An arginine stands out from the strands of the immunity protein Imm1 from Anaerolineae, placing a positive charge between a patch of nonpolar side chains and an acidic loop. This protein, or possibly one domain of it, is the target of a 73-residue helical minibinder. All structures and effects on binding described here come from computational prediction, not from experiments.

Target sequence: MLVLATWPPMAIITEPSKEHIKAAIHALDNETHLGLSLFQADEKSEREERIVVMGGERVYAAYWPTSAEEPSFYLRDNSADTLAQVLINYGDQGELAYPAQETVEQEIALEEILYFMRHRRISAYGAWVPYETT

Starting binder: MEEEEEIRRMRRFLLALKSIVRILLPFLDELSEDGVDPEEIKKVKDILYKIRNKIDFMEPYLFQKERQARRAR

Predicted structure:
Amino acid sequence: MLVLATWPPMAIITEPSKEHIKAAIHALDNETHLGLSLFQADEKSEREERIVVMGGERVYAAYWPTSAEEPSFYLRDNSADTLAQVLINYGDQGELAYPAQETVEQEIALEEILYFMRHRRISAYGAWVPYETT
Amino acid sequence: MEEEEEIRRMRRFLLALKSIVRILLPFLDELSEDGVDPEEIKKVKDILYKIRNKIDFMEPYLFQKERQARRAR
């Protein structure tokens, strides 16, 4: 069962439609609508992988697997200015500056979330890049 | 160094909280089968999903903070 969660305001939608996903992505403004996550909830298994998207016109998007021993991935845009940064608002936690190349336009994140919805995995052909291990 | 360790402690704490949420969700299904009001079950599930959601947004924040602290060293 897939669950869409938004923040803020906090909303939970079980079995979201494609239109729910589009609306949530397009609402992100890095100010009053900060982020969303889409996760596979399965009460009988420990498989709780998720995609998290945060930001505004440009977004940080990451895939978090169920196991901490498997890599997490983020969407990368190699065409972005290597010296530019994007501030991502984490609400009460404050803002973090991300390299612009570690953010993407909303439409790229939308395409990848819809792929995850359909296939229950991230795309091998998408712009997903593994995070470096320590 | 001390900032990295504090971030790691917070990440471990968040993982423990997520594990608790994971255990409670199927327990709520057992209560539903025992005849507990489905609307009350839904209310508690909504709370658990809100907690999970908070964890889901804090993990990337803490992860990025840890990356930045390592790079500043």

The binder's second helix makes most of the starting interface. Its Asp56 and Glu59 form salt bridges with that arginine, target Arg50, while its Tyr49, Phe57 and Tyr61 rest against the strands. Each variant is made from, and compared with, the best design so far, called the reference.

What does I41V, in the second helix, do to the starting design?

Result: Computed binding stays about the same. Neither isoleucine nor the smaller valine keeps a lasting contact with the target, so the lost methyl group probably matters little. The starting design remains the reference.

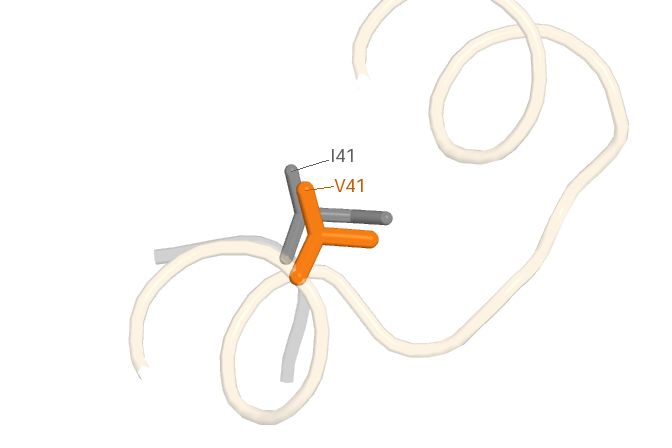
I41V, with the old side chain gray and the new one orange; target residues, blue in other close-ups, are too distant to be drawn. In every panel, a dashed line is a polar contact in that particular model; the text counts only contacts that most of the models share.

How do K50A, D56H and P60V fare together in the second helix?

Result: They are predicted to boost binding, and this variant becomes the reference. Binder His56 gives up aspartate's salt bridge to target Arg50, but still lies against it, touches Phe39 and hydrogen-bonds to Ser37 and Glu48. Binder Val60 adds target Val52 to proline's contacts with Tyr60 and Trp64. Binder Ala50 touches target Met10, as lysine did.

Histidine offers both a flat ring and hydrogen-bonding nitrogens, which may suit this mixed surface, and replacing proline restores a backbone hydrogen-bond donor to the helix. No single mutation can take the credit.

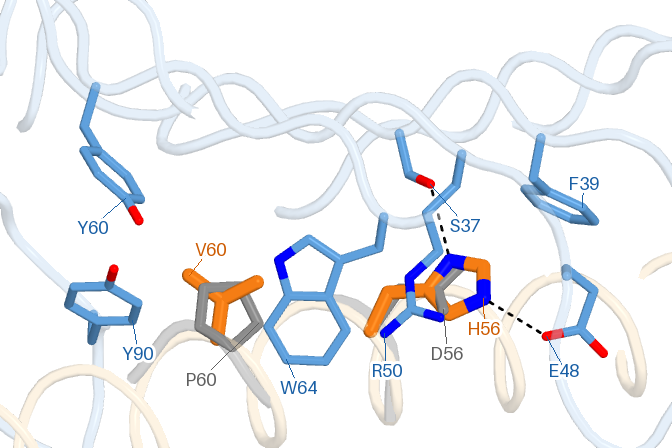
P60V and D56H among target Ser37, Phe39, Glu48, Arg50, Tyr60 and Trp64.

What follows from Q68S, near the binder's C-terminus?

Result: The variant ranks level with the reference and is not kept. Glutamine hydrogen-bonds to the backbone of target Ala97, whereas the shorter serine finds no regular partner. That bond appears to contribute little.

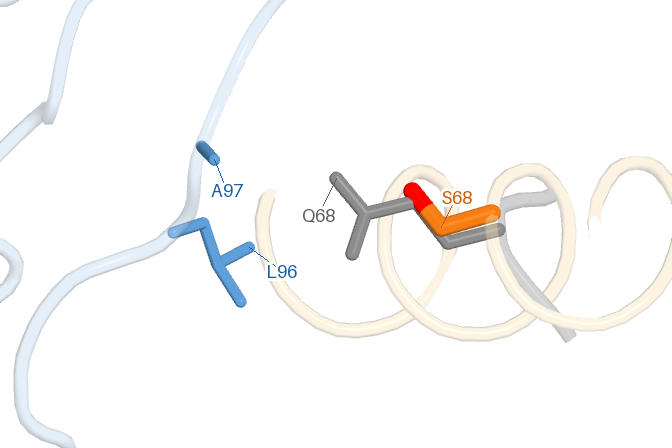
Q68S beside target Leu96 and Ala97.

What is the effect of Y49F, E59M and R67Y along the second helix?

Result: Computed binding goes down sharply, and the reference stands. Without its hydroxyl, binder residue 49 loses target Val3 and Phe39. Binder Met59 cannot make the salt bridge to target Arg50, and binder Tyr67 keeps target Tyr131 but forfeits the bridges to Glu102 and Glu132. Binder His56 also parts from target Ser37 and Phe39. Lost charge pairing is a plausible cause, though the mutations are not separated here.

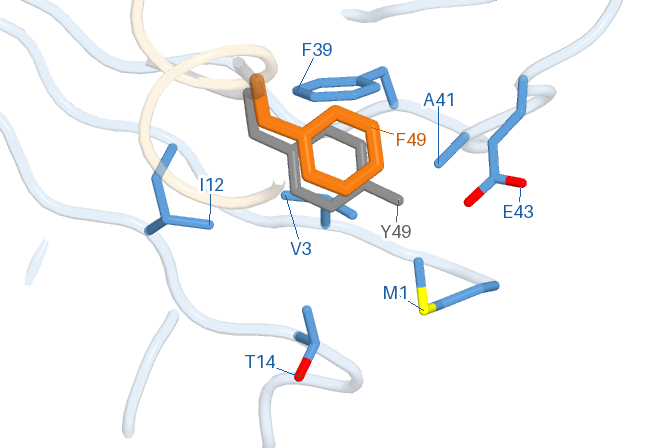
Y49F with target Met1, Val3, Ile12, Phe39 and Ala41.

Where does a variant with R52H, F63H and R71Y rank?

Result: It ranks far lower and is discarded. Binder Arg52 lies against target Phe39 and pairs with Glu48; histidine loses the former and hydrogen-bonds to the latter. Binder Tyr71 lacks arginine's salt bridges to target Glu102 and Glu132, while binder His63 retains target Trp64 and Tyr131. Binder His56 also loses its hydrogen bond to target Glu48. Removing positive charge opposite these acidic loops may explain much of the drop.

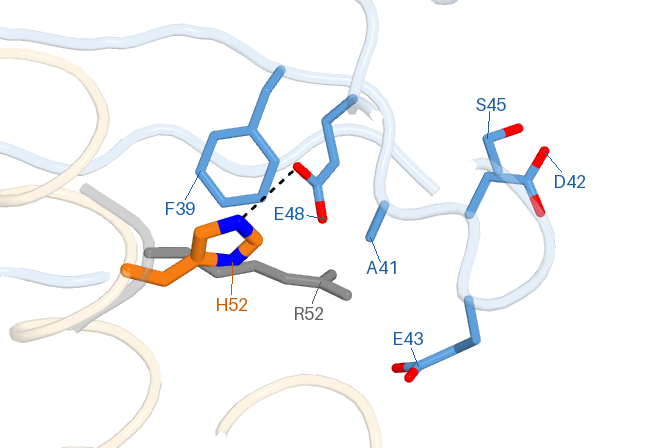
R52H with target Phe39, Asp42, Ser45 and Glu48.

What happens when R22E in the first helix joins A50L and N53D in the second?

Result: The modelled interaction gets much weaker, so none is kept. Binder Glu22 loses arginine's glancing contact with target Glu46, yet binder Leu50 adds target Ala11 and Ile12. Binder Asp53 trades a hydrogen bond to the backbone of target Thr6 for one to Ser37 and a salt bridge with Arg50.

Meanwhile, binder Tyr49 loses target Met1 and Val3, and binder Arg52 leaves target Phe39. The new contacts may come at the expense of neighboring ones, and partly burying aspartate's charge could be costly.

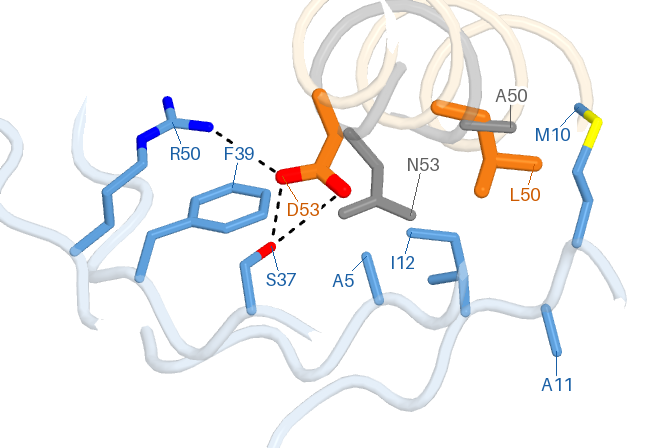
N53D and A50L with target Ala5, Met10, Ile12, Ser37 and Arg50.

What does R67S do on its own?

Result: It is predicted to diminish binding and is dropped. Binder Arg67 forms salt bridges with target Glu102 and Glu132 and leans on Tyr131. Serine, short and neutral, holds none of these, suggesting that reach, charge or both matter at this end of the helix.

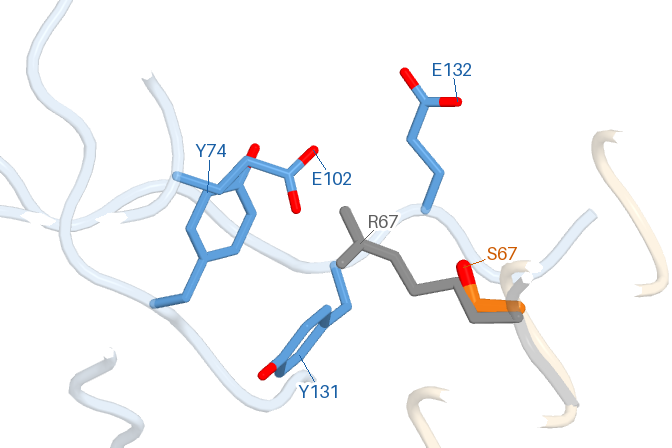
R67S near target Tyr74, Glu102, Tyr131 and Glu132.

How does K18R, in the first helix, compare with the reference?

Result: Predicted binding is essentially unchanged, and lysine stays. Lysine only grazes target Glu46, while arginine hydrogen-bonds to that residue's backbone and pairs with target Glu48. It also approaches the like charges of target Arg47 and Arg50, and binder Glu59 and Phe63 lose target Trp64. The gains and costs may cancel.

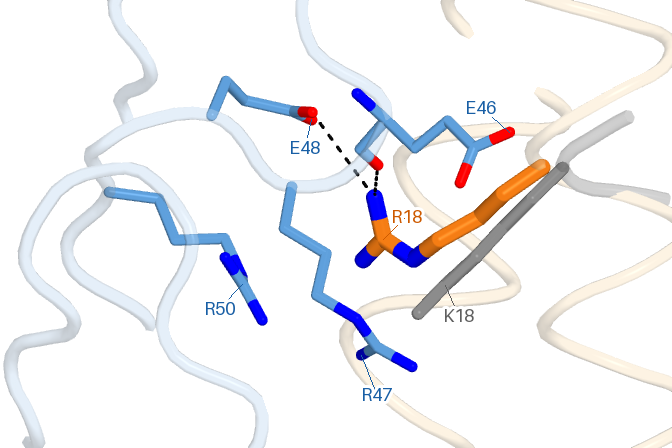
K18R beside target Glu46, Arg47, Glu48 and Arg50.

What comes of R67F, which puts an aromatic ring late in the second helix?

Result: Computed binding goes down, and arginine is retained. Phenylalanine preserves the contact with target Tyr131 but cannot form salt bridges with Glu102 and Glu132. Taken with the serine variant, this suggests that bulk cannot substitute for positive charge here.

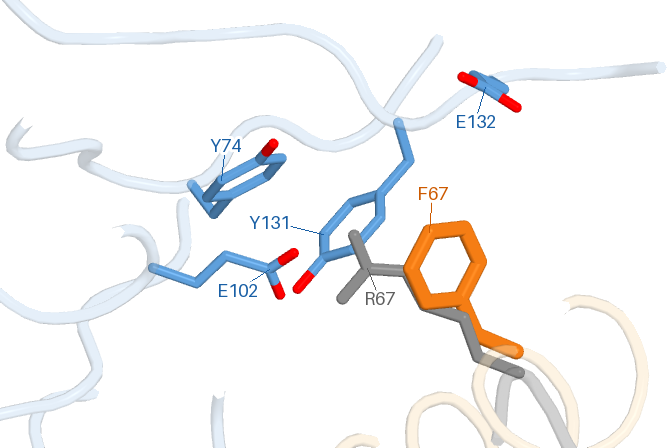
R67F near target Tyr74, Glu102, Tyr131 and Glu132.

How does the design respond to N53A, midway along the second helix?

Result: It is predicted to bind better and becomes the reference. Asparagine touches target Ala5 and hydrogen-bonds to the backbone of Thr6; alanine instead meets target Met10. Salt bridges appear from binder Arg22 to target Glu46 and from binder Lys45 to target Glu43, although some packing elsewhere is lost.

Alanine favors helices and has no polar side chain to strip of water. Those properties may be worth more here than the hydrogen bond.

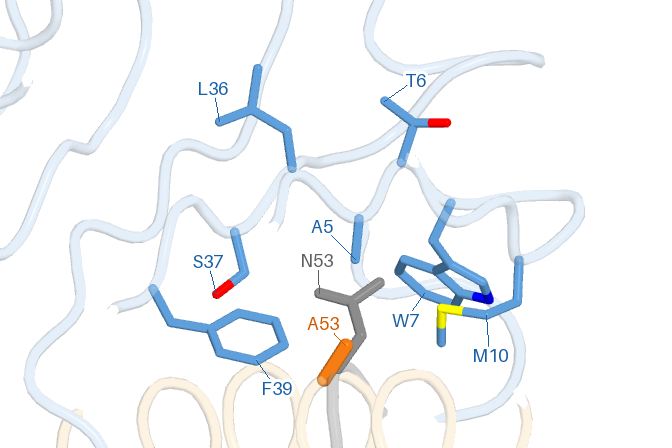
N53A with target Ala5, Thr6, Trp7, Met10 and Ser37.

What do E40V, Y61R and F63A do to this reference?

Result: The ranking hardly moves, and the mutations are not carried forward. Binder residue 40 has no stable target partner in either form. Binder Arg61 loses target Leu96 but, like tyrosine, lies against Tyr90 and Gln93 and bonds to the latter's backbone, adding a bond to its side chain. Binder Ala63 still touches target Trp64 and Tyr131. In this combination, neither aromatic ring seems essential.

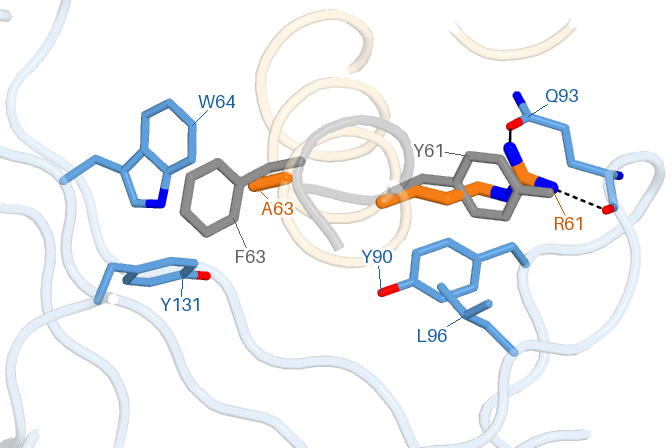
Y61R and F63A with target Trp64, Tyr90, Gln93, Leu96 and Tyr131.

How do M10S and R22Y in the first helix fare alongside R70T in the second?

Result: The variant is predicted to bind worse and is set aside. Binder Tyr22 loses the salt bridge to target Glu46 and only brushes Glu43. The shorter binder Ser10 and Thr70 let go of target Gln93 and Thr134, respectively. Any of these losses could contribute, although binder Met10 loses the same contact in the preceding variant without an evident penalty.

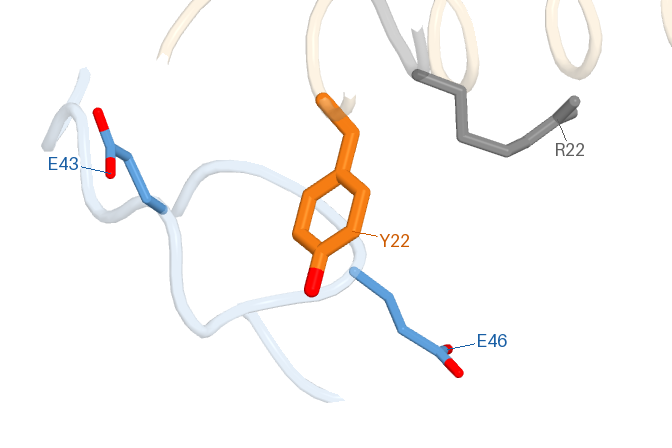
R22Y beside target Glu43 and Glu46.

What is the outcome of M58E, Y61R and A69L?

Result: The modelled interaction is about as strong as before, and the reference holds. Binder residue 58 just skims target Gln93 either way, and binder residue 69 stays out of regular contact. Binder Arg61 again keeps target Tyr90 and Gln93, hydrogen-bonding to the glutamine's side chain instead of its backbone. Arginine's long stem and flat tip may partly stand in for tyrosine.

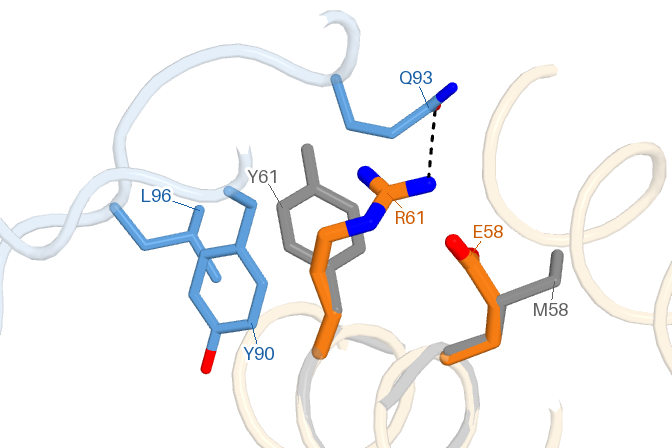
Y61R and M58E with target Tyr90, Gln93 and Leu96.

Where do F57L, R67N and R71K leave the design?

Result: It ranks lower and is not adopted. Binder Phe57 spans target Trp7, Met10, Gly35, Leu36, Ser37, Val52 and Met54; leucine reaches only Trp7, Met54 and Tyr90. Binder Asn67 loses the salt bridges to target Glu102 and Glu132, while binder Lys71 preserves its own to Glu102. A less well filled pocket may hurt, but removing the charge at position 67 could account for the drop by itself.

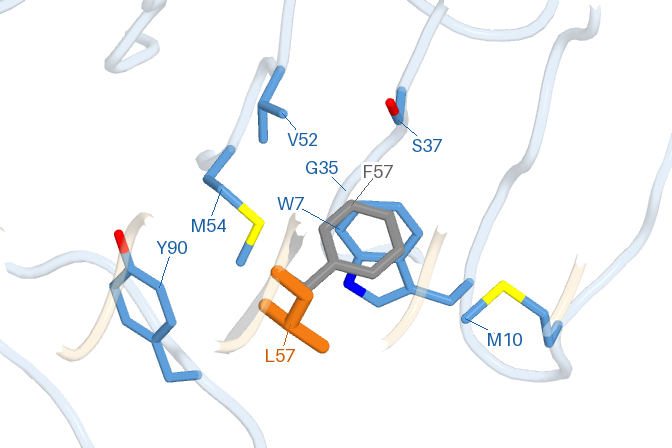
F57L among target Trp7, Met10, Val52, Met54 and Tyr90.

What does A50E do alone?

Result: It is predicted to diminish binding, so alanine stays. Glutamate keeps the contact with target Ile12 and adds Met10, so contacts alone do not explain the decline. One possibility is that a carboxylate beside these nonpolar side chains sheds water without gaining a charged partner.

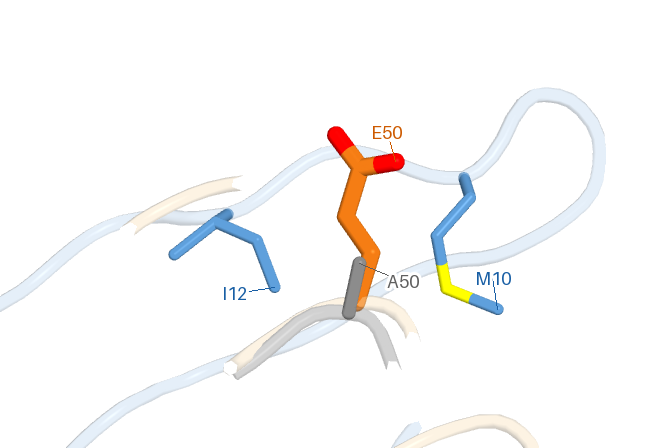
A50E beside target Met10 and Ile12.

How do R22S, E59S and R71Y, spread over both helices, affect the interface?

Result: The modelled interaction gets weaker, and the reference is unchanged. Each mutation removes a salt bridge: binder residue 22 with target Glu46, binder residue 59 with target Arg50, and binder residue 71 with target Glu102. Binder Phe63 also shifts from target Trp64 to Glu70 and Pro71. The outcome fits a role for complementary charges without showing which pair matters most.

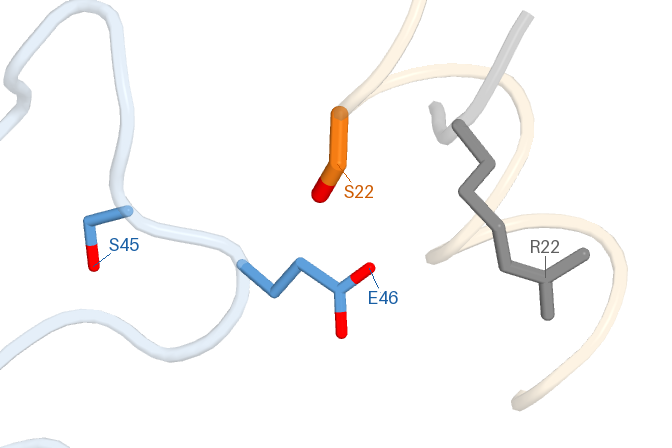
R22S beside target Ser45 and Glu46.

What happens with Y61R, K65L and R67K?

Result: Computed binding holds roughly steady, and the reference is kept. Binder Arg61 again engages target Tyr90 and Gln93, and binder Leu65 rests on target Leu96 as lysine did. Binder Lys67 loses target Tyr131 and Glu132 but still pairs with Glu102, while binder Arg71 loses its bridge to that residue. Unlike the variants with a neutral residue at position 67, this one does not fall, which supports charge as the useful feature there.

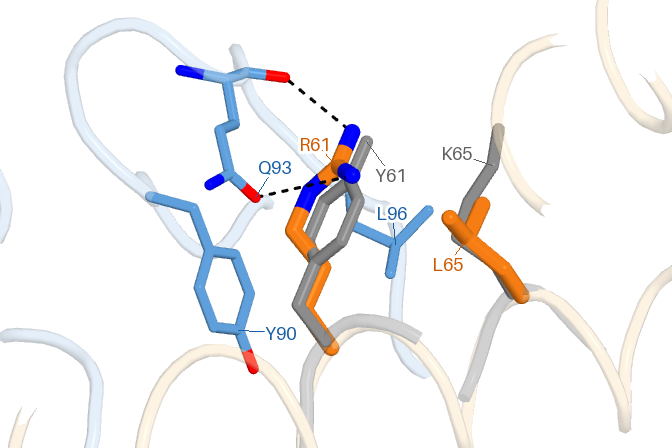
Y61R and K65L with target Tyr90, Gln93 and Leu96.

The best design overall carries K50A, N53A, D56H and P60V. It is predicted to bind far better than the starting binder, and its interface is modelled with confidence.

Final binder: MEEEEEIRRMRRFLLALKSIVRILLPFLDELSEDGVDPEEIKKVKDILYAIRAKIHFMEVYLFQKERQARRAR

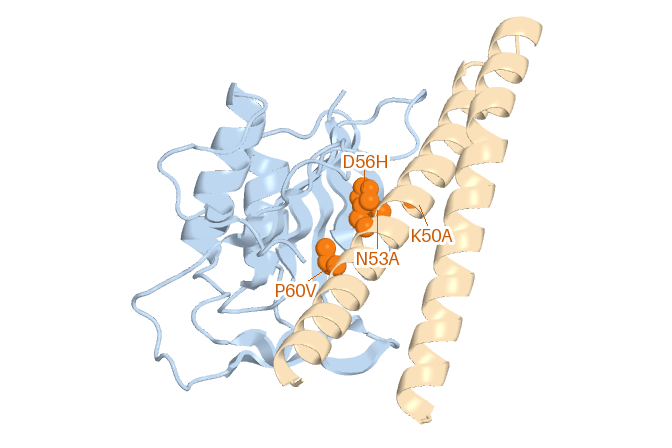
The final complex, with the target pale blue, the binder pale orange and the side chains that differ from the start as orange spheres.

Against this target, the predictions favor a helix that lays nonpolar side chains across the strands and matches the charges around them. At its center, binder Tyr49 covers the patch around target Ile12 and Phe39, and binder Phe57 sits among target Trp7, Val52 and Met54, though neither is tested alone. Alanine is preferred to asparagine at binder position 53 and to glutamate at 50. Binder His56 and Val60, favored as a group with Ala50, supply a hydrogen-bonding ring beside target Arg50 and a compact nonpolar contact with target Val52.

Around that center, the clearest preference is for positive charge at binder position 67, facing target Glu102. Combined mutations also support keeping binder Arg22 and Arg52 by the acidic loop and binder Glu59 opposite target Arg50, with less certain support for binder Arg71. Binder positions 18, 41 and 68 tolerate the substitutions tried, and arginine appears acceptable at 61. The predictions argue against neutralizing position 67, removing several salt bridges at once, or placing an acidic side chain against target Met10 and Ile12, even when it adds contact.